Student: The target is a PepSY domain-containing protein from Bacillaceae. Its sequence is: MRKNFSILMITFMLLSVIGCEKNNDESIQGIAYASLTRTEQAALSDKHGVVKKVESIPNNATIFNKNYHKDKLYSVTFNGDNPEEKIVIYIDTKTNKKVGMIGGD

The starting binder is a nanobody, numbered sequentially along its chain: QLQLVESGGGLVQPGGSLRLSCEASGFTISSYHMGWYRQAPGKQRELVAFISRRGRTAYADSVKGRFTISRDNAKNTVYLQMNSLRPEDTAIYYCAAIKFAGAPAGPYWGKGTPVTVSS

A model of the two together, with the target as the first chain:
């Protein structure tokens, strides 16, 4: 009885941690997807983008806000059908705004 | 020679319908997203309807619910069904091949087909 209770508590805590982290990435991905035009959304092969923490917006990106918070910056990568077909959205999570992008035009 | 040729434009009364066609030659549309654009006098060319390689569609707000884009890859042809036409739909309509989500970058723009909606 106690051993099974301890196993359930550990499993519950692990699921809670995974769920919280997954919810944060899903929130960031949702903001990025909503920032796409309807044409951009229709061109994707997958609605789900890959979220990564990053420190800066690269030089080849269009920058919408140069004063973004580097410690709260994420990239979200969406894919089209071909390997070269990518849209990358940069989200500042302090403001929850798109601050840069690659591939959108 | 790579071409997109639009047809089906003309003069129509408000509330009327037209069906535009765009036939490609020299390449296959199956490899491209396709779009219908329009340009009214003194205005910038705007995308009004988009269809992906897989058949997903997007529309400008001004035409949503009235226009329907479709593709027939076997006939190498894209269509725009335009219903409930309004005077503000008056424009030259262009077909284009779209390589991804950006501006038209496929093999060719069409020459356009004029549409006039007037009493």
């Amino acid at each position: 009885m106690r051993k099974n209770f301890s196993i359930l508590m550990i499993t519950f805590m692990l699921l809670s941690v995974i769920g919280c982290e997954k919810n944060n990435d899903e929130s960031i991905q949702g903001i990025a997807y909503a920032s796409l035009t309807r044409t951009e959304q229709a061109a994707l092969s997958d609605k789900h983008g890959v979220v990564k923490k990053v420190e800066s917006i690269p030089n080849n990106a269009t920058i919408f806000n140069k004063n973004y918070h580097k410690d709260k910056l994420y990239s979200v990568t969406f894919n089209g059908d071909n390997p070269e077909e990518k849209i990358v959205i940069y989200i500042d999570t302090k403001t929850n705004k798109k601050v840069g992008m690659i591939g959108g035009d | 020679q790579l071409q997109l040729v639009e047809s089906g434009g003309g003069l129509v009364q408000p509330g009327g319908s037209l069906r535009l066609s765009c036939e490609a030659s020299g390449f296959t549309i199956s490899s491209y997203h396709m779009g219908w654009y329009r340009q009214a006098p003194g205005k910038q060319r705007e995308l009004v309807a988009f269809i992906s390689r897989r058949g997903r569609t997007a529309y400008a707000d001004s035409v949503k619910g009235r226009f329907t884009i479709s593709r027939d890859n076997a006939k190498n042809t894209v269509y725009l069904q335009m219903n409930s036409l309004r005077p503000e739909d008056t424009a030259i309509y262009y077909c284009a091949a779209i390589k991804f989500a950006g501006a038209p970058a496929g093999p060719y723009w069409g020459k356009g087909t004029p549409v006039t909606v007037s009493s």

Where does it sit on the target?

Tutor: Across a helix running from target Arg38 to Ala43, and the loop and strand around Asp81 to Ile87. The nanobody reaches them with CDR2, CDR3 and a few CDR1 and framework residues. Every structure and binding outcome here is computed, with nothing measured. Each mutant is compared with the baseline, the best design so far.

Student: Does F100V retain less affinity than the baseline?

Tutor: Yes, it is predicted to retain far less. Phe100 in CDR3 nestles among target Ala43, Gly80, Glu85, Lys86 and Ile87, spanning helix and strand. With valine, no reliable binding arrangement emerges, perhaps because it is too short to fill that space.

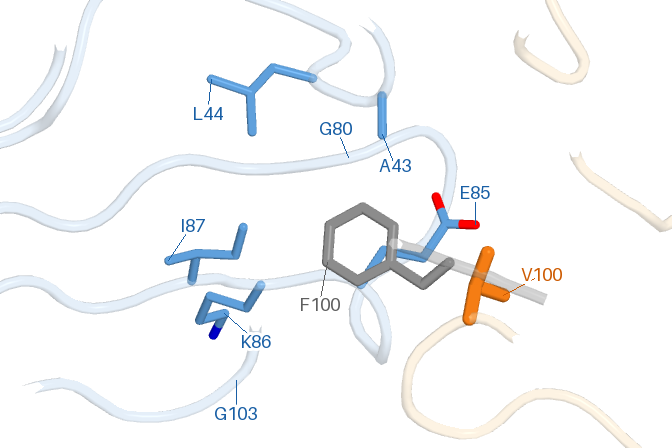
F100V near target Ala43, Glu85 and Ile87, with the old side chain gray, the new one orange and target residues blue. Dashes in these pictures mark polar contacts in a single prediction; the description keeps to bonds found in a majority of the models.

Student: How would you characterise the effect of R54G/R56N/A101G?

Tutor: Neutral: predicted binding is about unaltered. In CDR2, Gly54 gives up a salt bridge to target Asp81, while Asn56 keeps arginine's hydrogen bond to the target backbone at Ala42 but not Leu44. In CDR3, Gly101 only grazes target Glu40, where alanine rested. Binder His33 gains a hydrogen bond to target Glu85, so gains may offset losses.

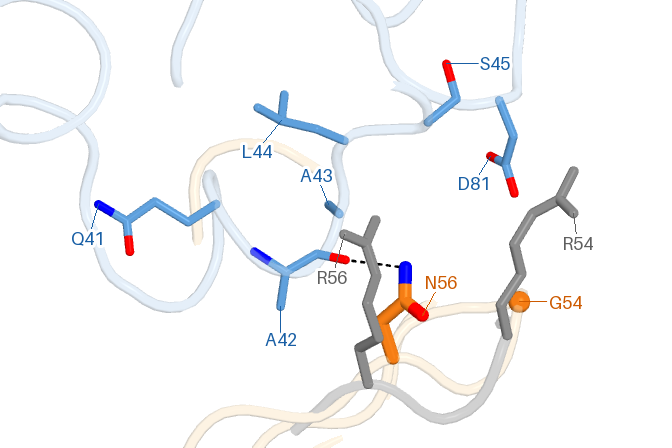
R56N and R54G beside target Ala42, Leu44 and Asp81.

Student: Is R56K better, worse or a tie?

Tutor: A predicted tie. Lysine still lies against target Ala42 and hydrogen-bonds to the Leu44 backbone, though the bond to Ala42 goes. Another long, positive side chain seems an adequate substitute here.

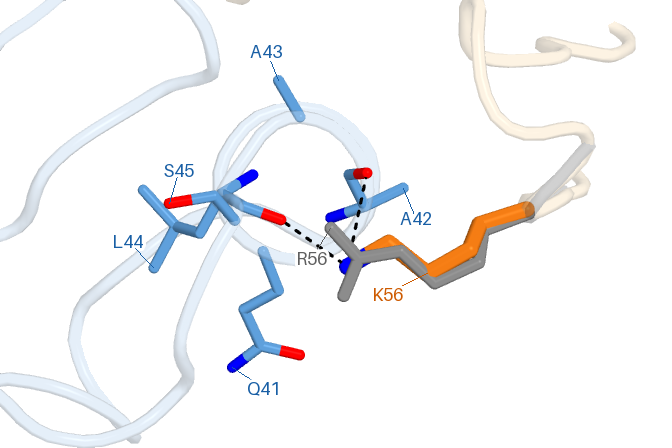
R56K beside target Ala42 and Leu44.

Student: What's the binding outcome of F50H/R56F/A58N?

Tutor: A large predicted reduction. These CDR2 positions line the target helix: Phe50 against target Thr39 and Ala42, Arg56 bonding to its backbone, and Ala58 against target Arg38. The mutant cannot be placed with confidence. It makes nonpolar contacts polar and removes a hydrogen-bond donor, but no single replacement can be blamed.

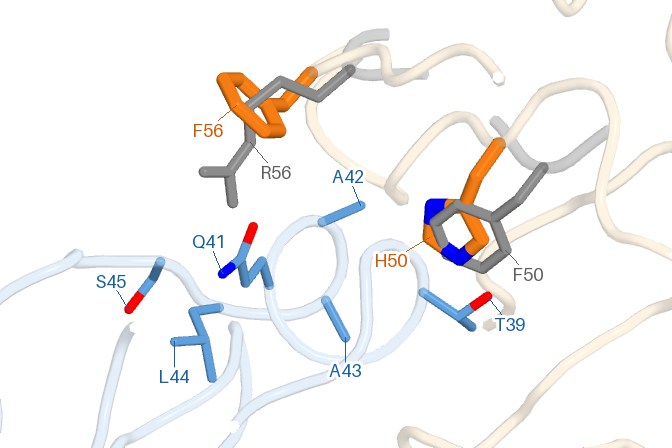
F50H and R56F near target Thr39, Ala42 and Leu44.

Student: Judge F100S: does binding drop?

Tutor: Yes, it drops steeply in the prediction, and no dependable complex forms. Small, polar serine presumably cannot replace the broad surface that phenylalanine lays between target Ala43 and Ile87.

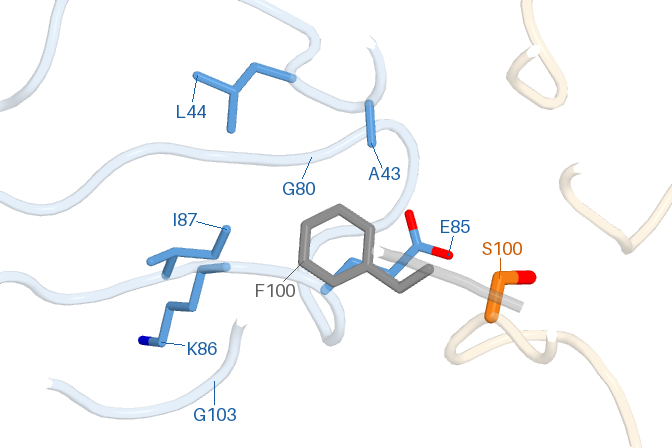
F100S among target Ala43, Gly80, Glu85 and Ile87.

Student: Does A101G retain less affinity than the baseline?

Tutor: No, it is predicted to hold more, and it becomes the baseline. Removing the methyl group loosens contact with target Glu40, and some packing on the helix goes elsewhere. In exchange, binder Tyr37 hydrogen-bonds to target Thr39, while target Asp81 gains a hydrogen bond from binder Ser52 and a salt bridge from Arg56. Glycine's small size or flexibility may let these polar contacts settle into place.

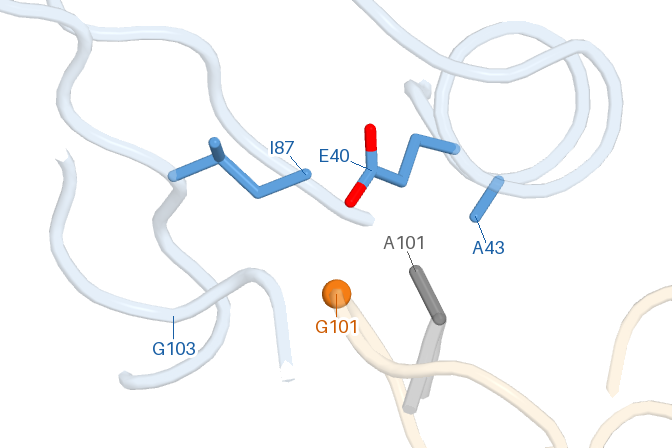
A101G near target Glu40, Ile87 and Gly103.

Student: Characterise the effect of F100H.

Tutor: Unfavourable: computed binding suffers badly. Phe100 now also touches target Leu44, alongside Ala43 and Ile87, whereas histidine yields no trustworthy placement. A ring alone appears insufficient, possibly because this one is smaller and more polar.

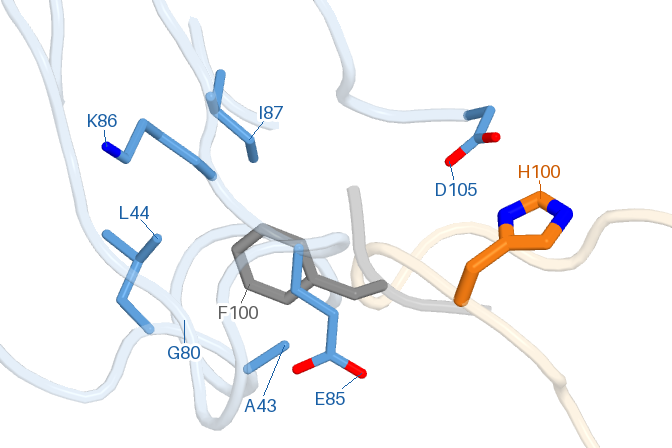
F100H among target Ala43, Leu44, Glu85 and Ile87.

Student: Which tag fits R56L: better, worse or tie?

Tutor: Worse, by prediction. Binder Arg56 now hydrogen-bonds to the backbone of target Ala42, Ala43 and Leu44 and pairs with Asp81. Leucine can do neither and merely leans on Ala42. The binder shifts, losing the hydrogen bonds from its Tyr37 and Ser52 too.

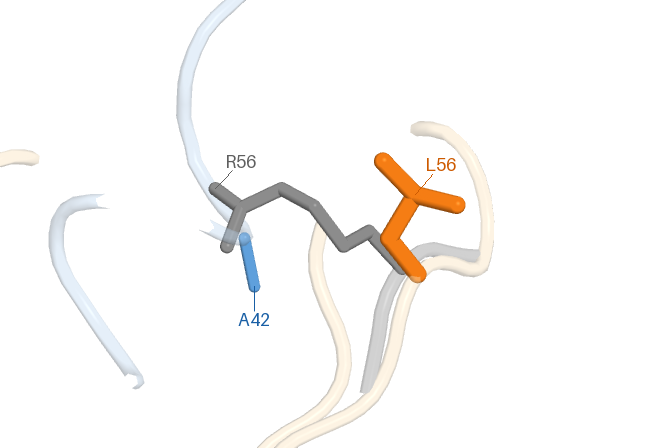
R56L beside target Ala42, with the old binder laid onto the new pose.

Student: What does A58V do for binding?

Tutor: It brings a predicted improvement, so Val58 joins Gly101 in the baseline. Both alanine and valine rest against target Ala42 in this arrangement. Valine may cover that nonpolar spot more fully, but the contacts are unchanged and don't themselves explain the gain.

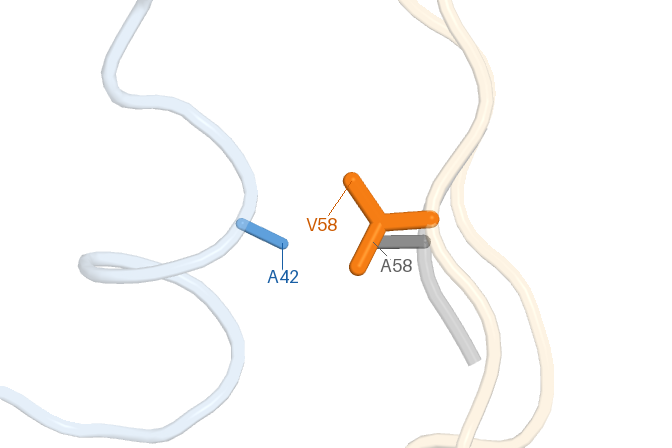
A58V beside target Ala42.

Student: Does binding drop with F100Y?

Tutor: Yes, predicted binding drops sharply. Of phenylalanine's target neighbours, tyrosine keeps only Glu85. The binder moves, and its His33 and Tyr37 lose their hydrogen bonds to target Glu85 and Thr39. In this baseline, the added hydroxyl seems hard to accommodate where phenylalanine sits.

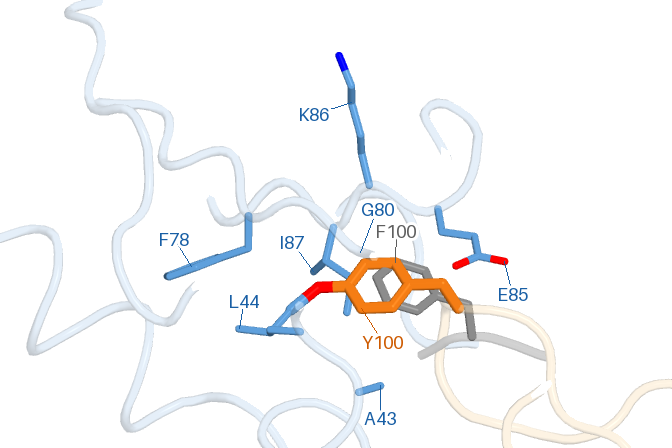
F100Y near target Ala43, Phe78, Glu85 and Ile87.

Student: Does K99R keep less affinity than the baseline?

Tutor: No, it is expected to keep about the same. Lys99 in CDR3 only brushes target Asp105, and arginine finds no lasting partner, so little appears to be at stake.

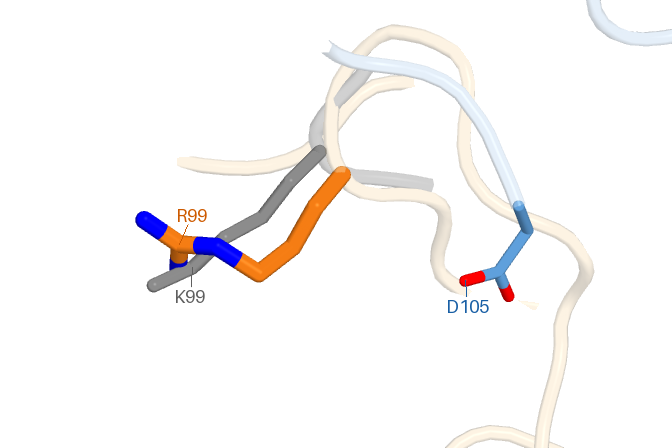
K99R near target Asp105.

Student: Describe the effect of R56N/K99R/A103T.

Tutor: Unfavourable: modelled binding suffers. Asn56 keeps a hydrogen bond to the target backbone at Ala42, but loses those at Ala43 and Leu44 and the Asp81 salt bridge, and the binder shifts. In CDR3, Arg99 skims the target loop around Glu84, and Thr103 loses alanine's faint touch on target Gly104. Position 56 is the likeliest cause, since K99R alone is neutral, but A103T cannot be excluded.

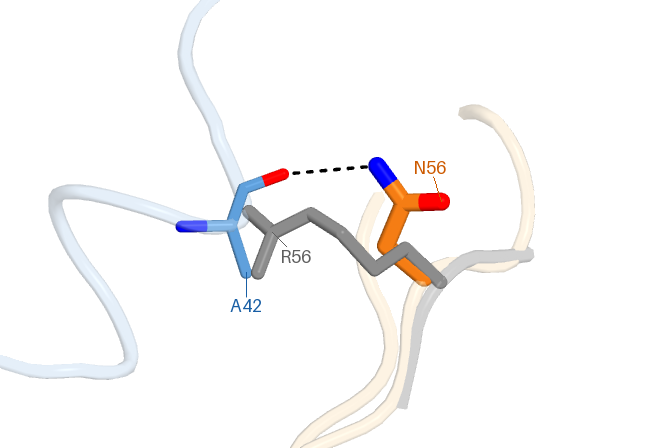
R56N beside target Ala42, with the old binder superimposed on the new pose.

Student: Better, worse or tie for P104R?

Tutor: A tie, as computed. Pro104 in CDR3 has no stable partner, whereas arginine hydrogen-bonds to the backbone of target Gly104. The binder repositions, gaining a bond from its Ser31 backbone to target Asn82 but losing the one from Tyr37 to target Thr39. The trade seems to come out even.

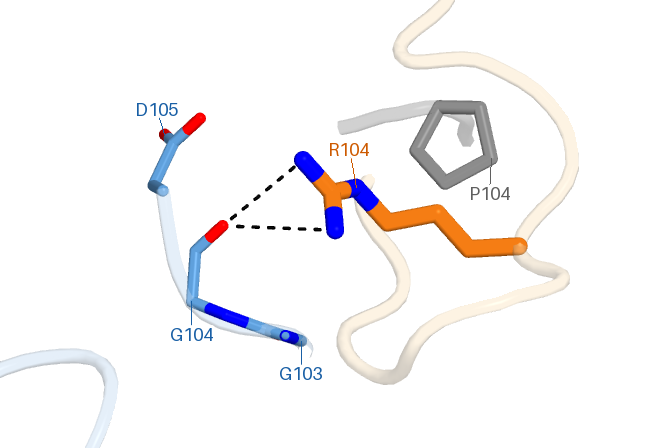
P104R near target Gly103, Gly104 and Asp105, with the old binder laid onto the new pose.

Student: What's the outcome of V58L?

Tutor: A large reduction in predicted binding. Leucine lies against target Arg38 and Thr39 instead of Ala42. The binder is displaced, and its Tyr37, Leu47 and Phe50 lose their respective contacts with target Thr39, Arg38 and Ala43. There seems to be room for valine but not for a longer branch.

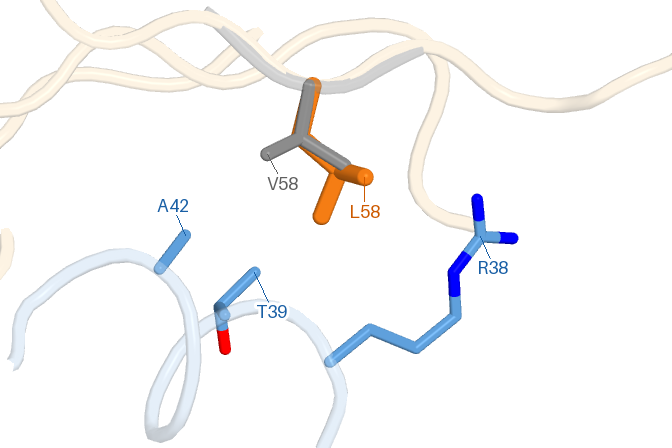
V58L near target Arg38, Thr39 and Ala42, with the old binder overlaid on the new pose.

Student: Judge R56Q: does binding fall?

Tutor: Yes, it is predicted to fall. Glutamine hardly reaches target Ala42, arginine's backbone hydrogen bonds and its salt bridge to target Asp81 vanish, and the binder shifts. Being polar is apparently not enough to maintain that network.

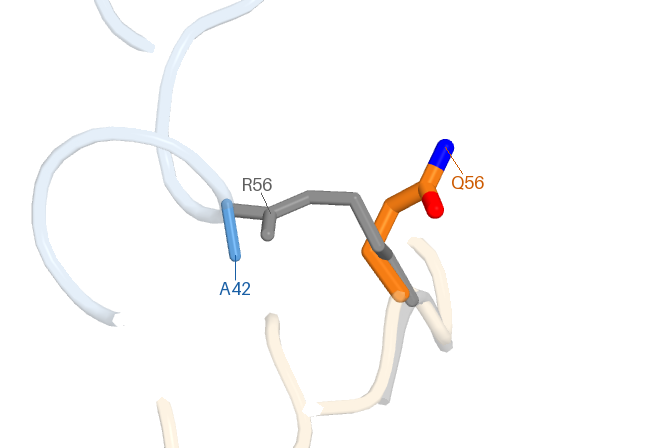
R56Q beside target Ala42, with the old binder laid onto the new pose.

Student: Does F100Y/P104R/P107Y retain less affinity than the baseline?

Tutor: No, it holds more in the prediction, and all three replacements enter the baseline. The binder settles differently. Tyr100 leaves target Leu44, Gly80, Glu85 and Lys86, lies against Thr39, Glu40, Ala43 and Ile87, and hydrogen-bonds to Thr39. Neither proline has a steady contact, but Tyr107 rests on target Asp105 and hydrogen-bonds to it, while Arg104 lightly touches target Thr62 and the C-terminal tail.

Alone, F100Y is very harmful and P104R neutral, and P107Y is not seen alone, so the credit belongs to the combination. Holding the tail may steer CDR3 to where Tyr100 can find a polar partner.

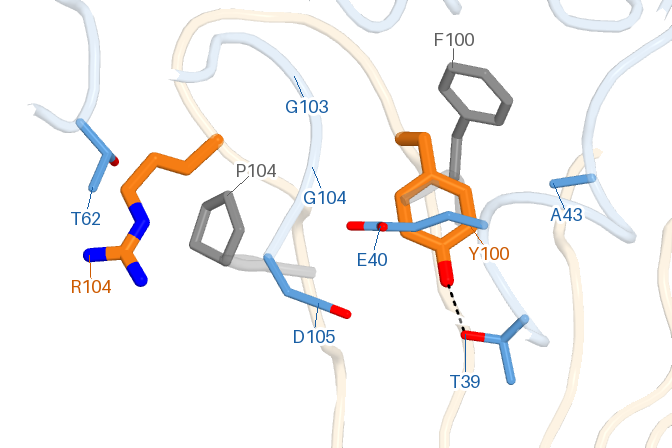
F100Y and P104R near target Thr39, Glu40, Thr62 and Asp105.

Student: How would you characterise R56N on this baseline?

Tutor: Neutral: predicted binding is essentially unaltered. Binder Arg56 now only rests on target Ala42, and asparagine keeps that contact while adding a hydrogen bond to its backbone. Arginine seems to matter mainly in arrangements where it also reaches target Asp81.

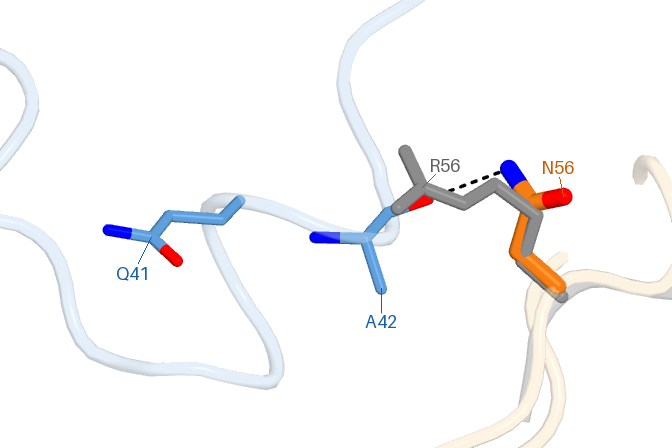
R56N beside target Gln41 and Ala42.

Student: Tag Y59F as better, worse or tie.

Tutor: A predicted tie. This CDR2 residue hydrogen-bonds to target Arg38 through its own backbone, which phenylalanine does too, so the hydroxyl looks dispensable.

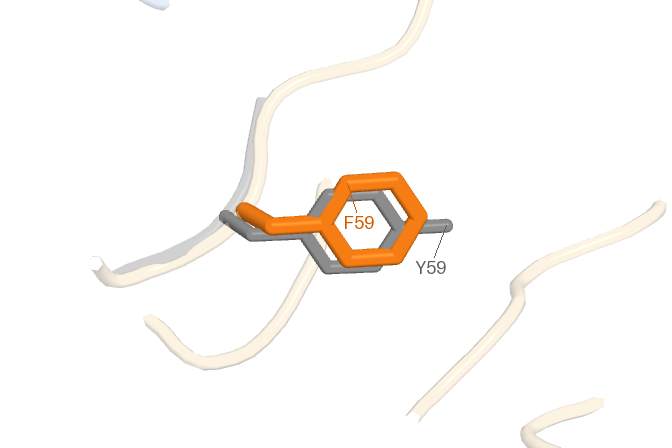
Y59F, with no target residue close enough to be drawn.

Student: What's the binding outcome of K99R now?

Tutor: No meaningful shift is predicted. Lysine grazes target Glu84 and Glu85, while arginine settles against Asn82. Binder Ser31 and His33 gain contacts around that loop, but Arg53 loses its salt bridge to target Glu85, and CDR3 loses backbone bonds to target Gly103. These changes plausibly cancel.

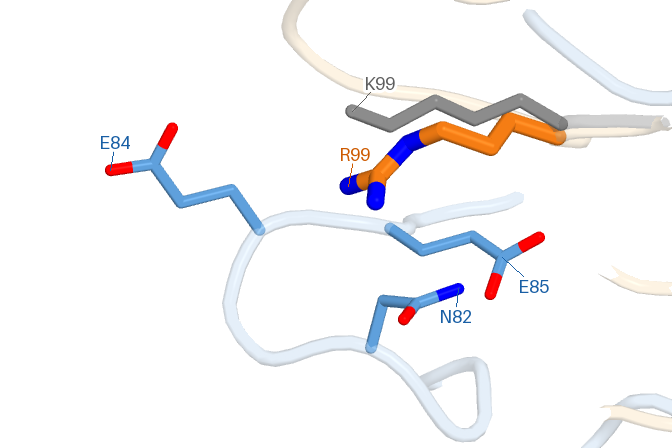
K99R near target Asn82, Glu84 and Glu85.

Student: Which design is best overall?

Tutor: The one carrying A58V/F100Y/A101G/P104R/P107Y. It is predicted to bind far better than the start, with a confidently modelled interface. Its sequence is: QLQLVESGGGLVQPGGSLRLSCEASGFTISSYHMGWYRQAPGKQRELVAFISRRGRTVYADSVKGRFTISRDNAKNTVYLQMNSLRPEDTAIYYCAAIKYGGARAGYYWGKGTPVTVSS

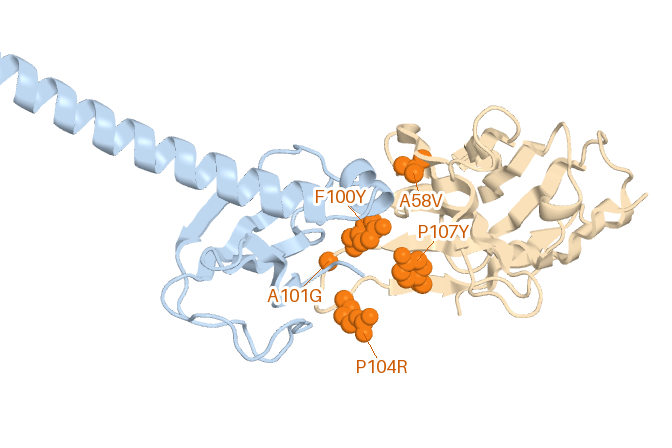
The whole final complex, with the target pale blue, the binder pale orange and side chains that differ from the start as orange spheres.

Student: So what does this target want from a binder?

Tutor: The predictions favour a closely fitted, mostly nonpolar cover for the target helix, supplied by binder His33, Leu47, Phe50 and Val58. At 58, valine does better than alanine and much better than leucine. Complementary charges flank that patch: binder Arg53 and Arg54 meet target Glu85 and Asp81, and binder Asp61 meets target Arg38, though no mutant isolates their worth.

In CDR3, they favour a large aromatic at 100 followed by glycine. That means phenylalanine, or tyrosine when accompanied by Arg104 and Tyr107. In the latter arrangement, binder Gly101, Ala103 and Ala105 pair backbone to backbone with target Gly103 and Gly104, while Tyr107 holds target Asp105.

They disfavour valine, serine or histidine at binder position 100, tyrosine introduced there alone, and uncharged replacements for Arg56 while it links the target backbone to Asp81. Conservative changes at binder positions 59 and 99 make little predicted difference.